# Designing a minibinder for a bacterial N-acetyltransferase domain-containing protein

Target sequence: MAMNLEFKKINLARDYDFCVAARRDAYVCSFHRDDGFDAFLAGYRERMTTRLTSREWHYLHVWRGGEIVGQLEFRTSSSEPDSGYVHLIYLTPQARGQGLVALLLQHVAHTMQQAGCRRAVLSVSRLNLRALRFYRRCGWRYLGPNPKHAETDFYEYRLPDPA

Starting binder sequence: MLTPREQELWEEAKPWNALASEWIRLYRAGKQGSAEFKAVDAEMTEIRRALRQKYTKKEIVEVLAKKLGADDPRVILMRGLYLAEDEN

A model of the two together, with the target as the first chain:
């Protein structure tokens, strides 16, 4: 099915419940449990509210045919030189397996490139084997362990040079 | 070759480097919950905070990489600690 995806700033007043469901699903995919999710959720709405007014933070819903099929959370800066940081690339279960995750990554990479980034970083759970296989296939490289969350590692992606 | 600013940074980072070796030893031994590990981690955090008052995260990691080698476990640890600050 041909996919005209639209990337729109999250409407927090209308769609916060989707955001919570997406993060819970992503959390379970990463760790196969949800016993730490409530701690993450504390302050989540407040963080988004603050960040939605920022130029460097991007909180987007991915729309297809009037339905939200995914969510992106990323920042066009980080502690790595010239690097953005990907906090979430999410597709609903119904949208998975259709090649859409590559389009989401392309959008993130393009946005970071336009902001002057040359690289992107993310952390990913070693238990999320599907995500790890996808990131490695797309050219993400192991950067090092996360010293504050023992079950996750950092990966980096080199953004294409601008044409 | 370090600039004068980078040389100053390196001298100020040396106490962190010594503690980082101990941090790594304890971490690999599974002693993250011990009082010894927590004390080393707390002192390292104070040194990182002091460095950040004068230097950027980029400058700090780059100077350590120049002196120790980019693959040195202590360089990897410093970069990871700063990246972990980006997670929320």
């Amino acid at each position: 099915m041909a996919m005209n995806l639209e990337f729109k700033k999250i409407n927090l007043a209308r769609d916060y419940d989707f955001c919570v469901a997406a993060r819970r699903d992503a959390y379970v995919c990463s760790f196969h449990r949800d016993d730490g999710f409530d701690a993450f959720l504390a302050g989540y709405r407040e963080r988004m509210t603050t960040r939605l007014t920022s130029r460097e933070w991007h909180y987007l819903h991915v729309w297809r045919g009037g339905e939200i099929v995914g969510q992106l959370e990323f920042r066009t800066s980080s502690s790595e030189p010239d690097s953005g940081y990907v906090h979430l690339i999410y597709l609903t279960p119904q949208a998975r397996g259709q090649g859409l995750v590559a389009l989401l990554l392309q959008h993130v990479a393009h946005t970071m490139q336009q902001a002057g980034c040359r690289r992107a970083v993310l952390s990913v759970s070693r238990l999320n084997l599907r995500a790890l296989r996808f990131y490695r296939r797309c050219g993400w490289r192991y950067l090092g362990p996360n010293p504050k969350h023992a079950e996750t590692d950092f990966y980096e992606y080199r953004l294409p040079d601008p044409a | 070759m370090l600039t004068p600013r980078e040389q100053e940074l390196w001298e100020e980072a040396k106490p962190w480097n010594a503690l980082a070796s101990e941090w790594i030893r304890l971490y690999r031994a599974g002693k993250q919950g011990s009082a010894e590990f927590k004390a080393v981690d707390a002192e390292m955090t104070e040194i990182r905070r002091a460095l950040r008052q004068k230097y950027t995260k980029k400058e700090i990691v780059e100077v350590l990489a120049k002196k120790l080698g980019a693959d040195d476990p202590r360089v990897i640890l410093m970069r990871g600690l700063y990246l972990a600050e980006d997670e929320n």

Every structure and every verdict on binding here comes from computation, not experiment.

## The target's P147 and S79 loops and nearby strands

Is it true that W23Y+Y27R, both in the binder's first helix, weakens binding? No, predicted binding is comparable, and the starting design remains the incumbent, the best design so far. Binder W23 rests against target P147, which the smaller tyrosine only grazes. Meanwhile, arginine at 27 packs against that proline and hydrogen-bonds to its backbone, where the old tyrosine hardly reached. The gain may offset the loss.

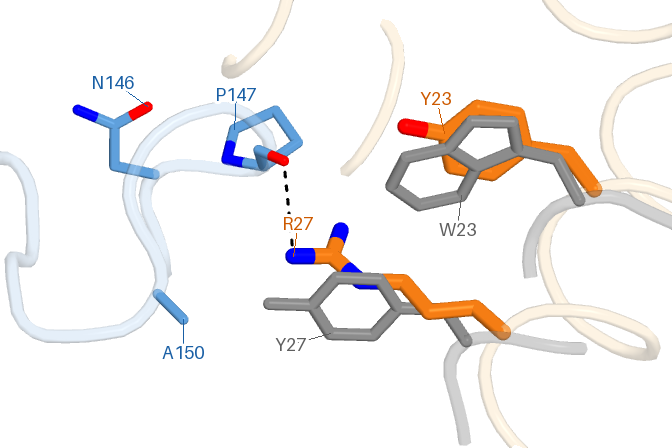
Binder mutations W23Y+Y27R beside target N146, P147 and A150, with old side chains gray, new ones orange and target residues blue. Here and below, any dashes link polar atoms that lie close in one sampled model; the discussion ignores those that don't recur across predictions.

Would you expect R79Y+E87V to help the binder engage the target? No, it is predicted to hinder engagement severely, with no reliable bound arrangement. Binder R79, in helix 4, lies against target E80 and L143 and hydrogen-bonds to the latter's backbone. Binder E87, in the tail after that helix, hydrogen-bonds to target S123, N146 and H149. Tyrosine lacks the positive charge and valine has no polar side chain, so either could be responsible.

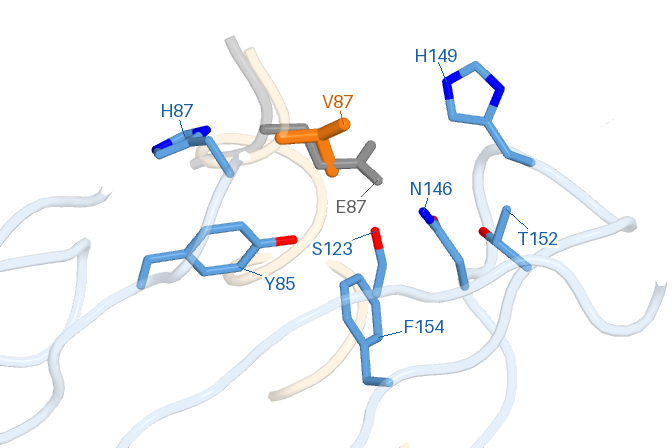
Binder mutation E87V near target H87, S123, N146 and H149.

Does K57L+D86E leave binding intact? Yes, predicted binding is essentially untouched, and the incumbent stays. In binder helix 3, leucine still leans on target S79 but gives up the lysine's hydrogen bond. In helix 4, glutamate keeps the aspartate's salt bridge to target R75 and its contacts with S78, S79 and Y85. The site seems to accept either acid.

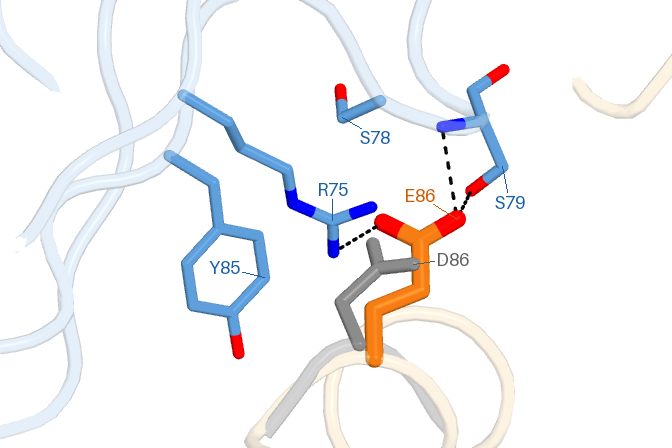
Binder mutation D86E among target R75, S78, S79 and Y85.

Is the L83E+E87S variant a stronger or weaker binder than the incumbent? Much weaker, by prediction. Binder L83, in helix 4, packs against target E80 and F154; glutamate stays near F154 and forms a salt bridge with target R119. Serine at 87 keeps the backbone hydrogen bond to target H87 but loses those to S123, N146 and H149. The new salt bridge probably cannot repay those losses, and placing a charge among target V121, L143 and F154 may carry its own cost.

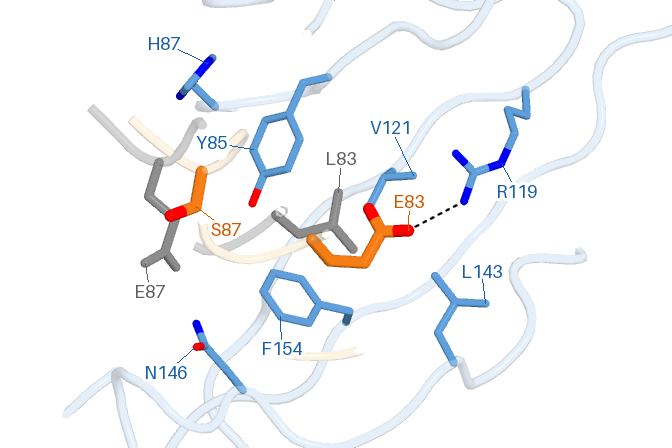
Binder mutations L83E+E87S near target H87, R119, V121, L143 and F154.

Is the interaction likely to be reinforced by E62I+R79E? No, the prediction is that it is undermined. Binder position 62, in helix 3, makes no lasting contact with either side chain. Glutamate at 79 loses the arginine's hold on target E80 and L143. Reversing the charge next to the acidic E80 is the likelier cause.

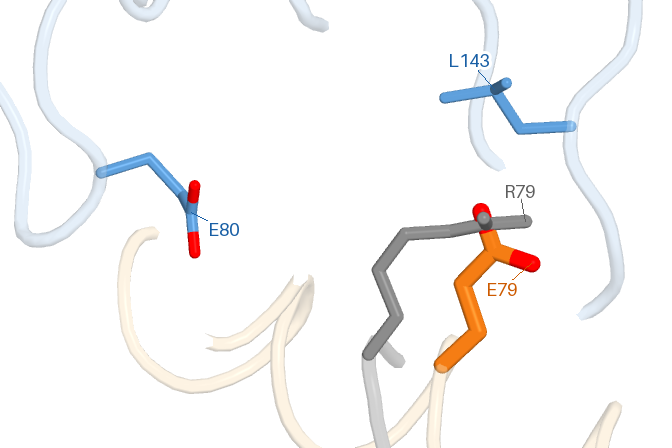
Binder mutation R79E beside target E80 and L143.

Would L77F+D86E be a gain or a loss for binding? A large predicted loss, with the binder no longer placed dependably. Binder L77, in helix 4, packs against target P147. Since D86E kept its contacts with target R75 and S79 earlier, suspicion falls on the phenylalanine, whose rigid ring may not fit where leucine does.

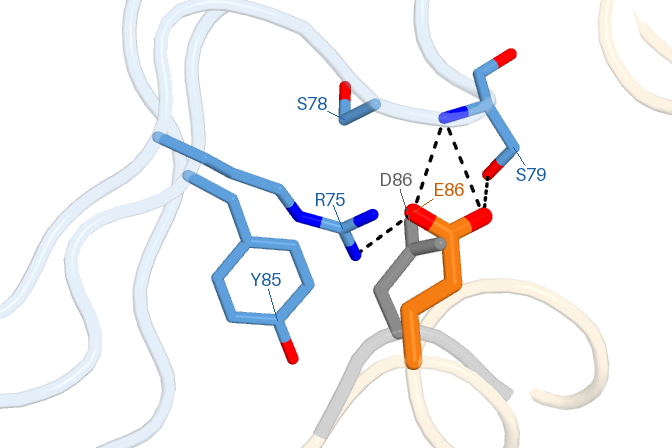
Binder mutation D86E with target R75, S78, S79 and Y85.

Is it true that I76V+L77Y, in binder helix 4, binds more poorly than the incumbent? Yes, far more poorly in the prediction, which again settles on no convincing complex. Binder I76 only brushes target G144 and P145, so shortening it seems the milder change. A second aromatic replacement for L77 adds to the suspicion that space beside target P147 is limited here.

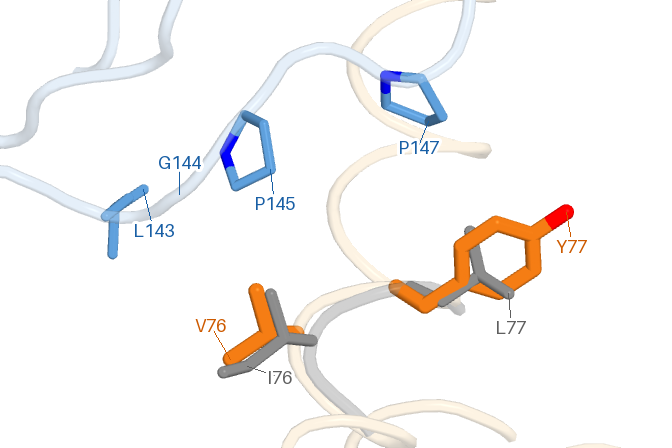
Binder mutations I76V+L77Y beside target L143, G144, P145 and P147.

## The binder's tail and the edges of the interface

Would you expect A84P+N88Q to help engagement? No, predicted engagement is about the same, and neither mutation is kept. Proline in helix 4 gives up the alanine's contact with target K148, while the terminal glutamine trades a backbone hydrogen bond to target R51 for packing on F40. The binder shifts, bringing helix 1 against target P147 and K148 but breaking the bonds from binder D41 to target K148 and from binder K57 to target S79. A similar outcome can hide a different arrangement.

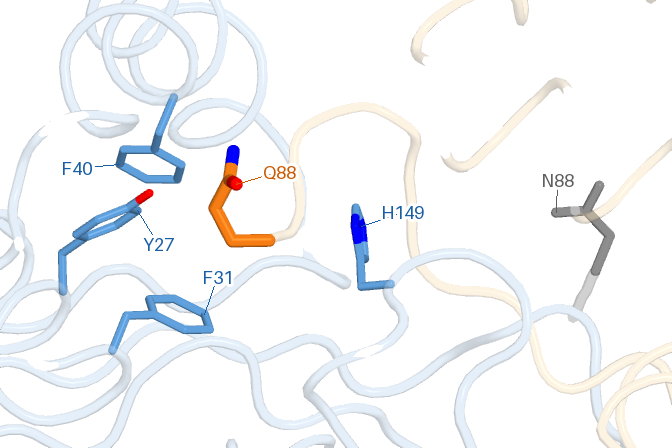
Binder mutation N88Q near target Y27, F31, F40 and H149, with the old binder laid onto the new pose.

Does Y27F+Q32Y leave binding intact? Yes, and it improves predicted binding, so this variant becomes the incumbent. Without its hydroxyl, the binder's ring at 27 packs against target P145. In the loop after helix 1, binder Q32 had no regular partner, whereas tyrosine lies on target A150 and hydrogen-bonds to the backbone of P147 and K148. Fuller coverage of this target loop plausibly explains the gain, though the two mutations cannot be separated.

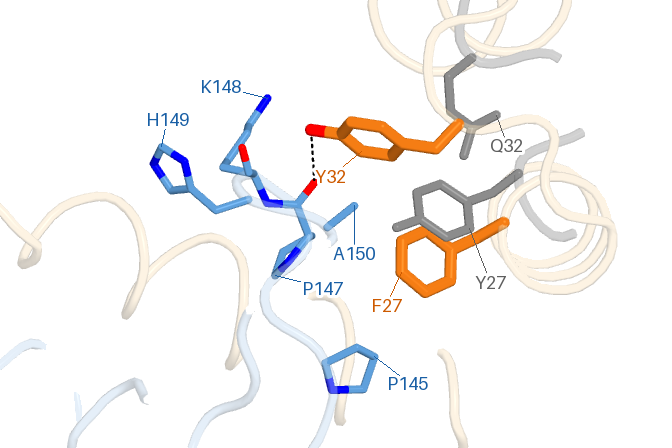
Binder mutations Y27F+Q32Y along target P145, P147, K148 and A150.

## Helices 3 and 4 and the tail beyond them

Is the R79H+E87D variant stronger or weaker than the new incumbent? Far weaker, as modelled, and without a trustworthy pose. In the incumbent, binder R79 forms salt bridges with target E80 and E156, despite the nearby positive charge of target R119. Histidine is shorter and mostly neutral. Aspartate at 87 keeps the charge but may fall short of target S123, N146 and H149. Changes that look conservative can still sacrifice reach.

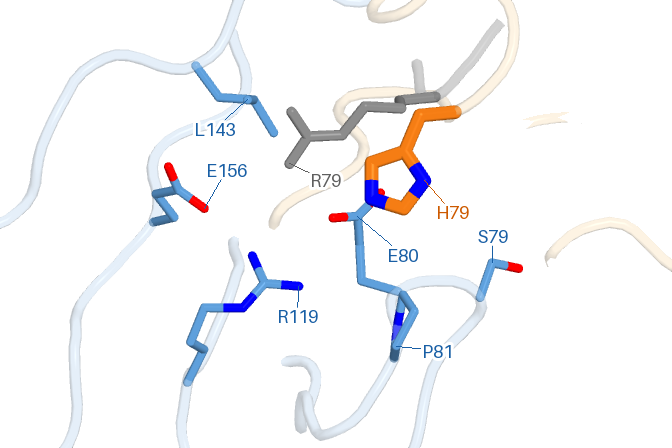
Binder mutation R79H near target E80, R119, L143 and E156, with the variant laid onto the earlier design's pose.

Is the interaction likely to be reinforced by L81M+Y82L, both in binder helix 4? No, it is predicted to be badly undermined. Methionine packs against target P147 much as leucine did. Leucine at 82 loses the backbone hydrogen bond to target S79, and binder K57 loses its hydrogen bond to the same serine. The tyrosine may help position this patch, but these contacts do not fully explain so large a drop.

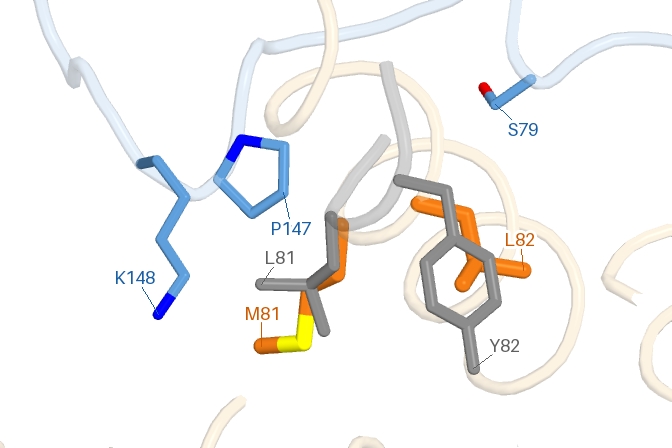
Binder mutations L81M+Y82L beside target S79, P147 and K148.

Would K57M+E87A be a gain or a loss? A predicted loss. Methionine at binder position 57 moves from target S79 to E80. Alanine at 87 keeps the backbone bond to target H87 but cannot hydrogen-bond to S123, N146 or H149, and binder F27 also slips off target P145. Because leucine was tolerated at 57, the missing glutamate is the stronger suspect.

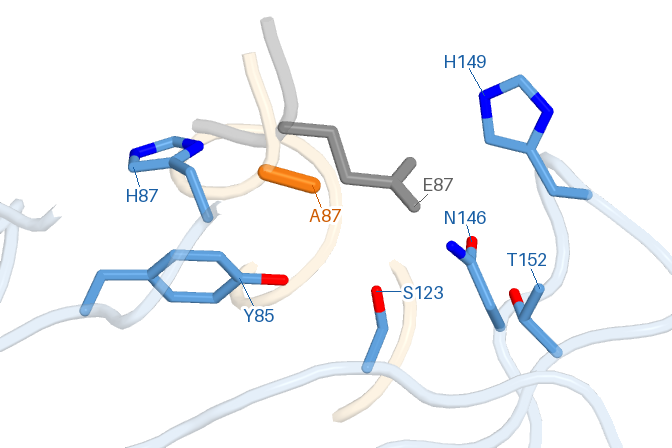
Binder mutation E87A near target Y85, H87, S123, N146 and H149.

Is it true that R79D+N88D binds more poorly than the incumbent? Yes, the computed binding is far poorer, and no credible pose emerges. Aspartate at binder position 79 would face target E80 and E156, turning attraction into repulsion. Binder N88 had touched target R47 and R51, but without a pose we cannot tell what an acid does there.

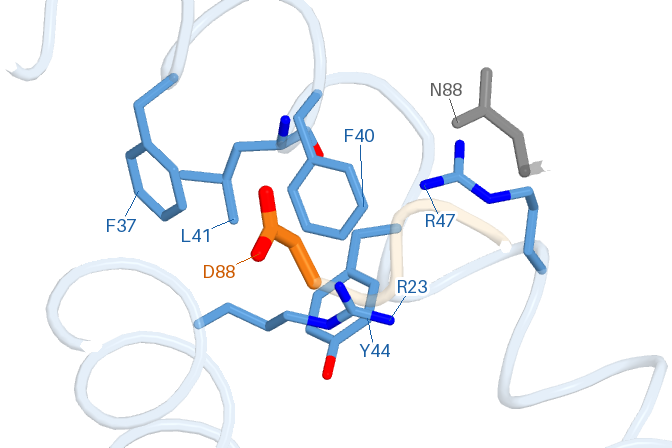
Binder mutation N88D near target R23, F40 and R47, with the variant laid onto the earlier design's pose.

Would you expect K57V+L77G to help the binder engage? No, it is expected to hinder engagement greatly, leaving the binder's position uncertain. Valine cannot make the lysine's hydrogen bond to target S79, though leucine managed without it. Glycine removes the side chain that meets target P147 and may loosen helix 4. Together with the aromatic variants, this suggests that binder position 77 needs something close to leucine in size.

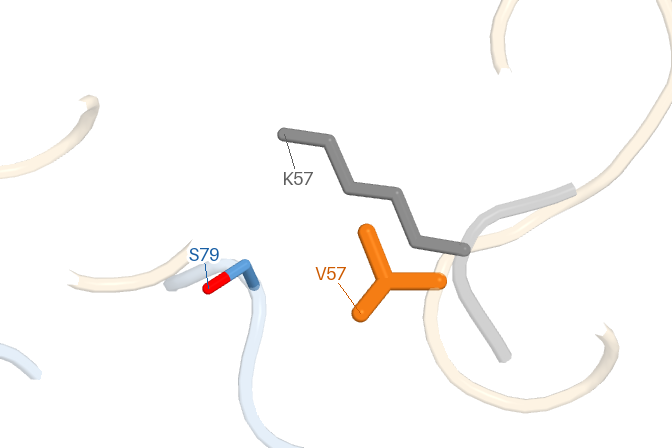
Binder mutation K57V beside target S79.

## Target K148 and the neighborhood of R47

Does E22R+L81F leave binding intact? Yes, predicted binding improves, and both mutations pass into a new incumbent. Binder position 22, in helix 1, has no consistent target contact before or after. Phenylalanine at 81 keeps the leucine's packing on target P147 and extends it to K148, although binder Y32 loses its bond to that lysine's backbone. The broader ring probably supplies the gain, but an indirect effect of E22R remains possible.

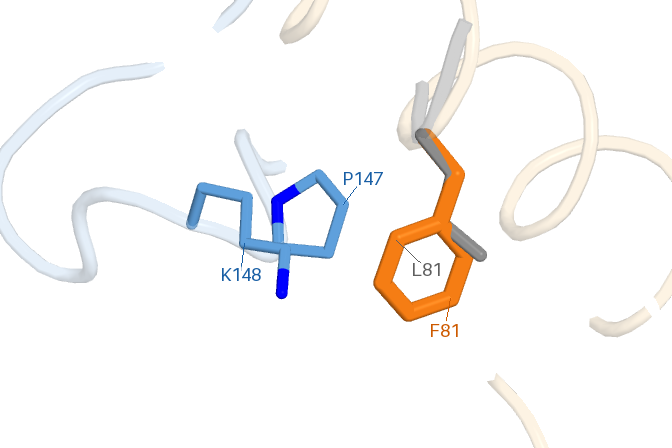
Binder mutation L81F against target P147 and K148.

Is the V40I+N88D variant stronger or weaker than that incumbent? Stronger, by prediction, and both mutations are kept. Binder position 40, in helix 2, stays out of steady contact. Where the terminal asparagine made a backbone hydrogen bond to target R51, aspartate forms salt bridges with target R23, R47 and R51. These apparently outweigh the nearby negative charge of target E73. They also suggest that R79D was the harmful partner when N88D appeared before.

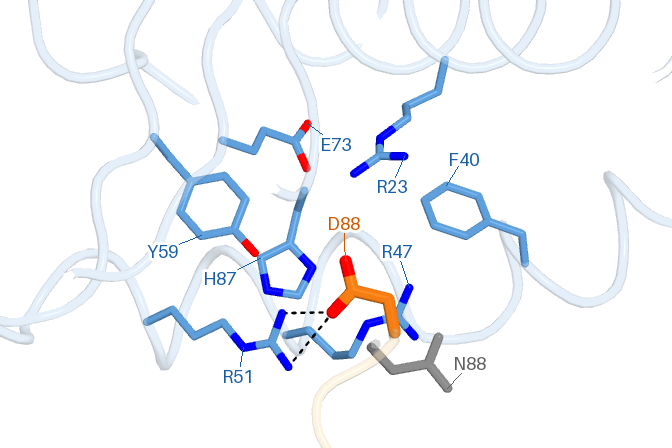
Binder mutation N88D among target R23, R47, R51 and E73.

## What this target wants from a binder

The best design overall carries E22R+Y27F+Q32Y+V40I+L81F+N88D. It has a confidently modelled interface and is predicted to bind far better than the start.

Final binder sequence: MLTPREQELWEEAKPWNALASRWIRLFRAGKYGSAEFKAIDAEMTEIRRALRQKYTKKEIVEVLAKKLGADDPRVILMRGFYLAEDED

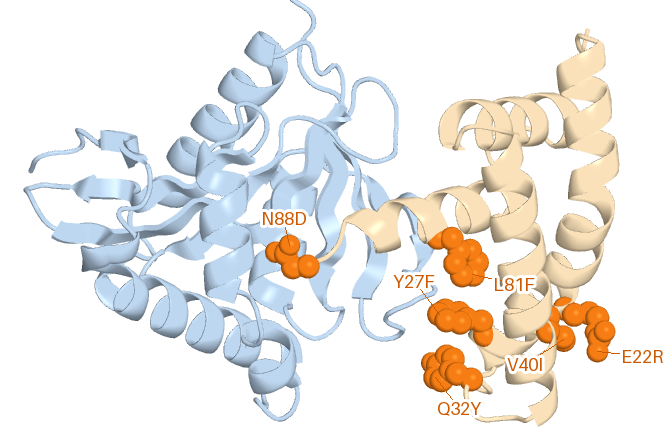
The final complex, with the target pale blue, the binder pale orange and side chains that differ from the start as orange spheres.

The predictions favor nonpolar and aromatic cover over the target's P145 to A150 stretch, supplied by binder W23, F27, Y32, L77 and F81. Shape seems to matter by position: a ring suits 81, while variants with a ring or glycine at 77 lose their pose.

They also favor matched charges. Binder R79 suits target E80 and E156, an acid at 86 suits target R75, and D88 suits target R23, R47 and R51. Glutamate at binder position 87 reaches target S123 and N146. Binder Y82 at target S79 and L83 against target F154 are worth keeping, while position 57 accepts leucine as well as lysine.

The changes to avoid are replacing binder R79, especially with an acid, shortening E87, and resizing L77. Every variant that does one of these is predicted to bind worse, although mutations always come in pairs, so each individual assignment remains an inference.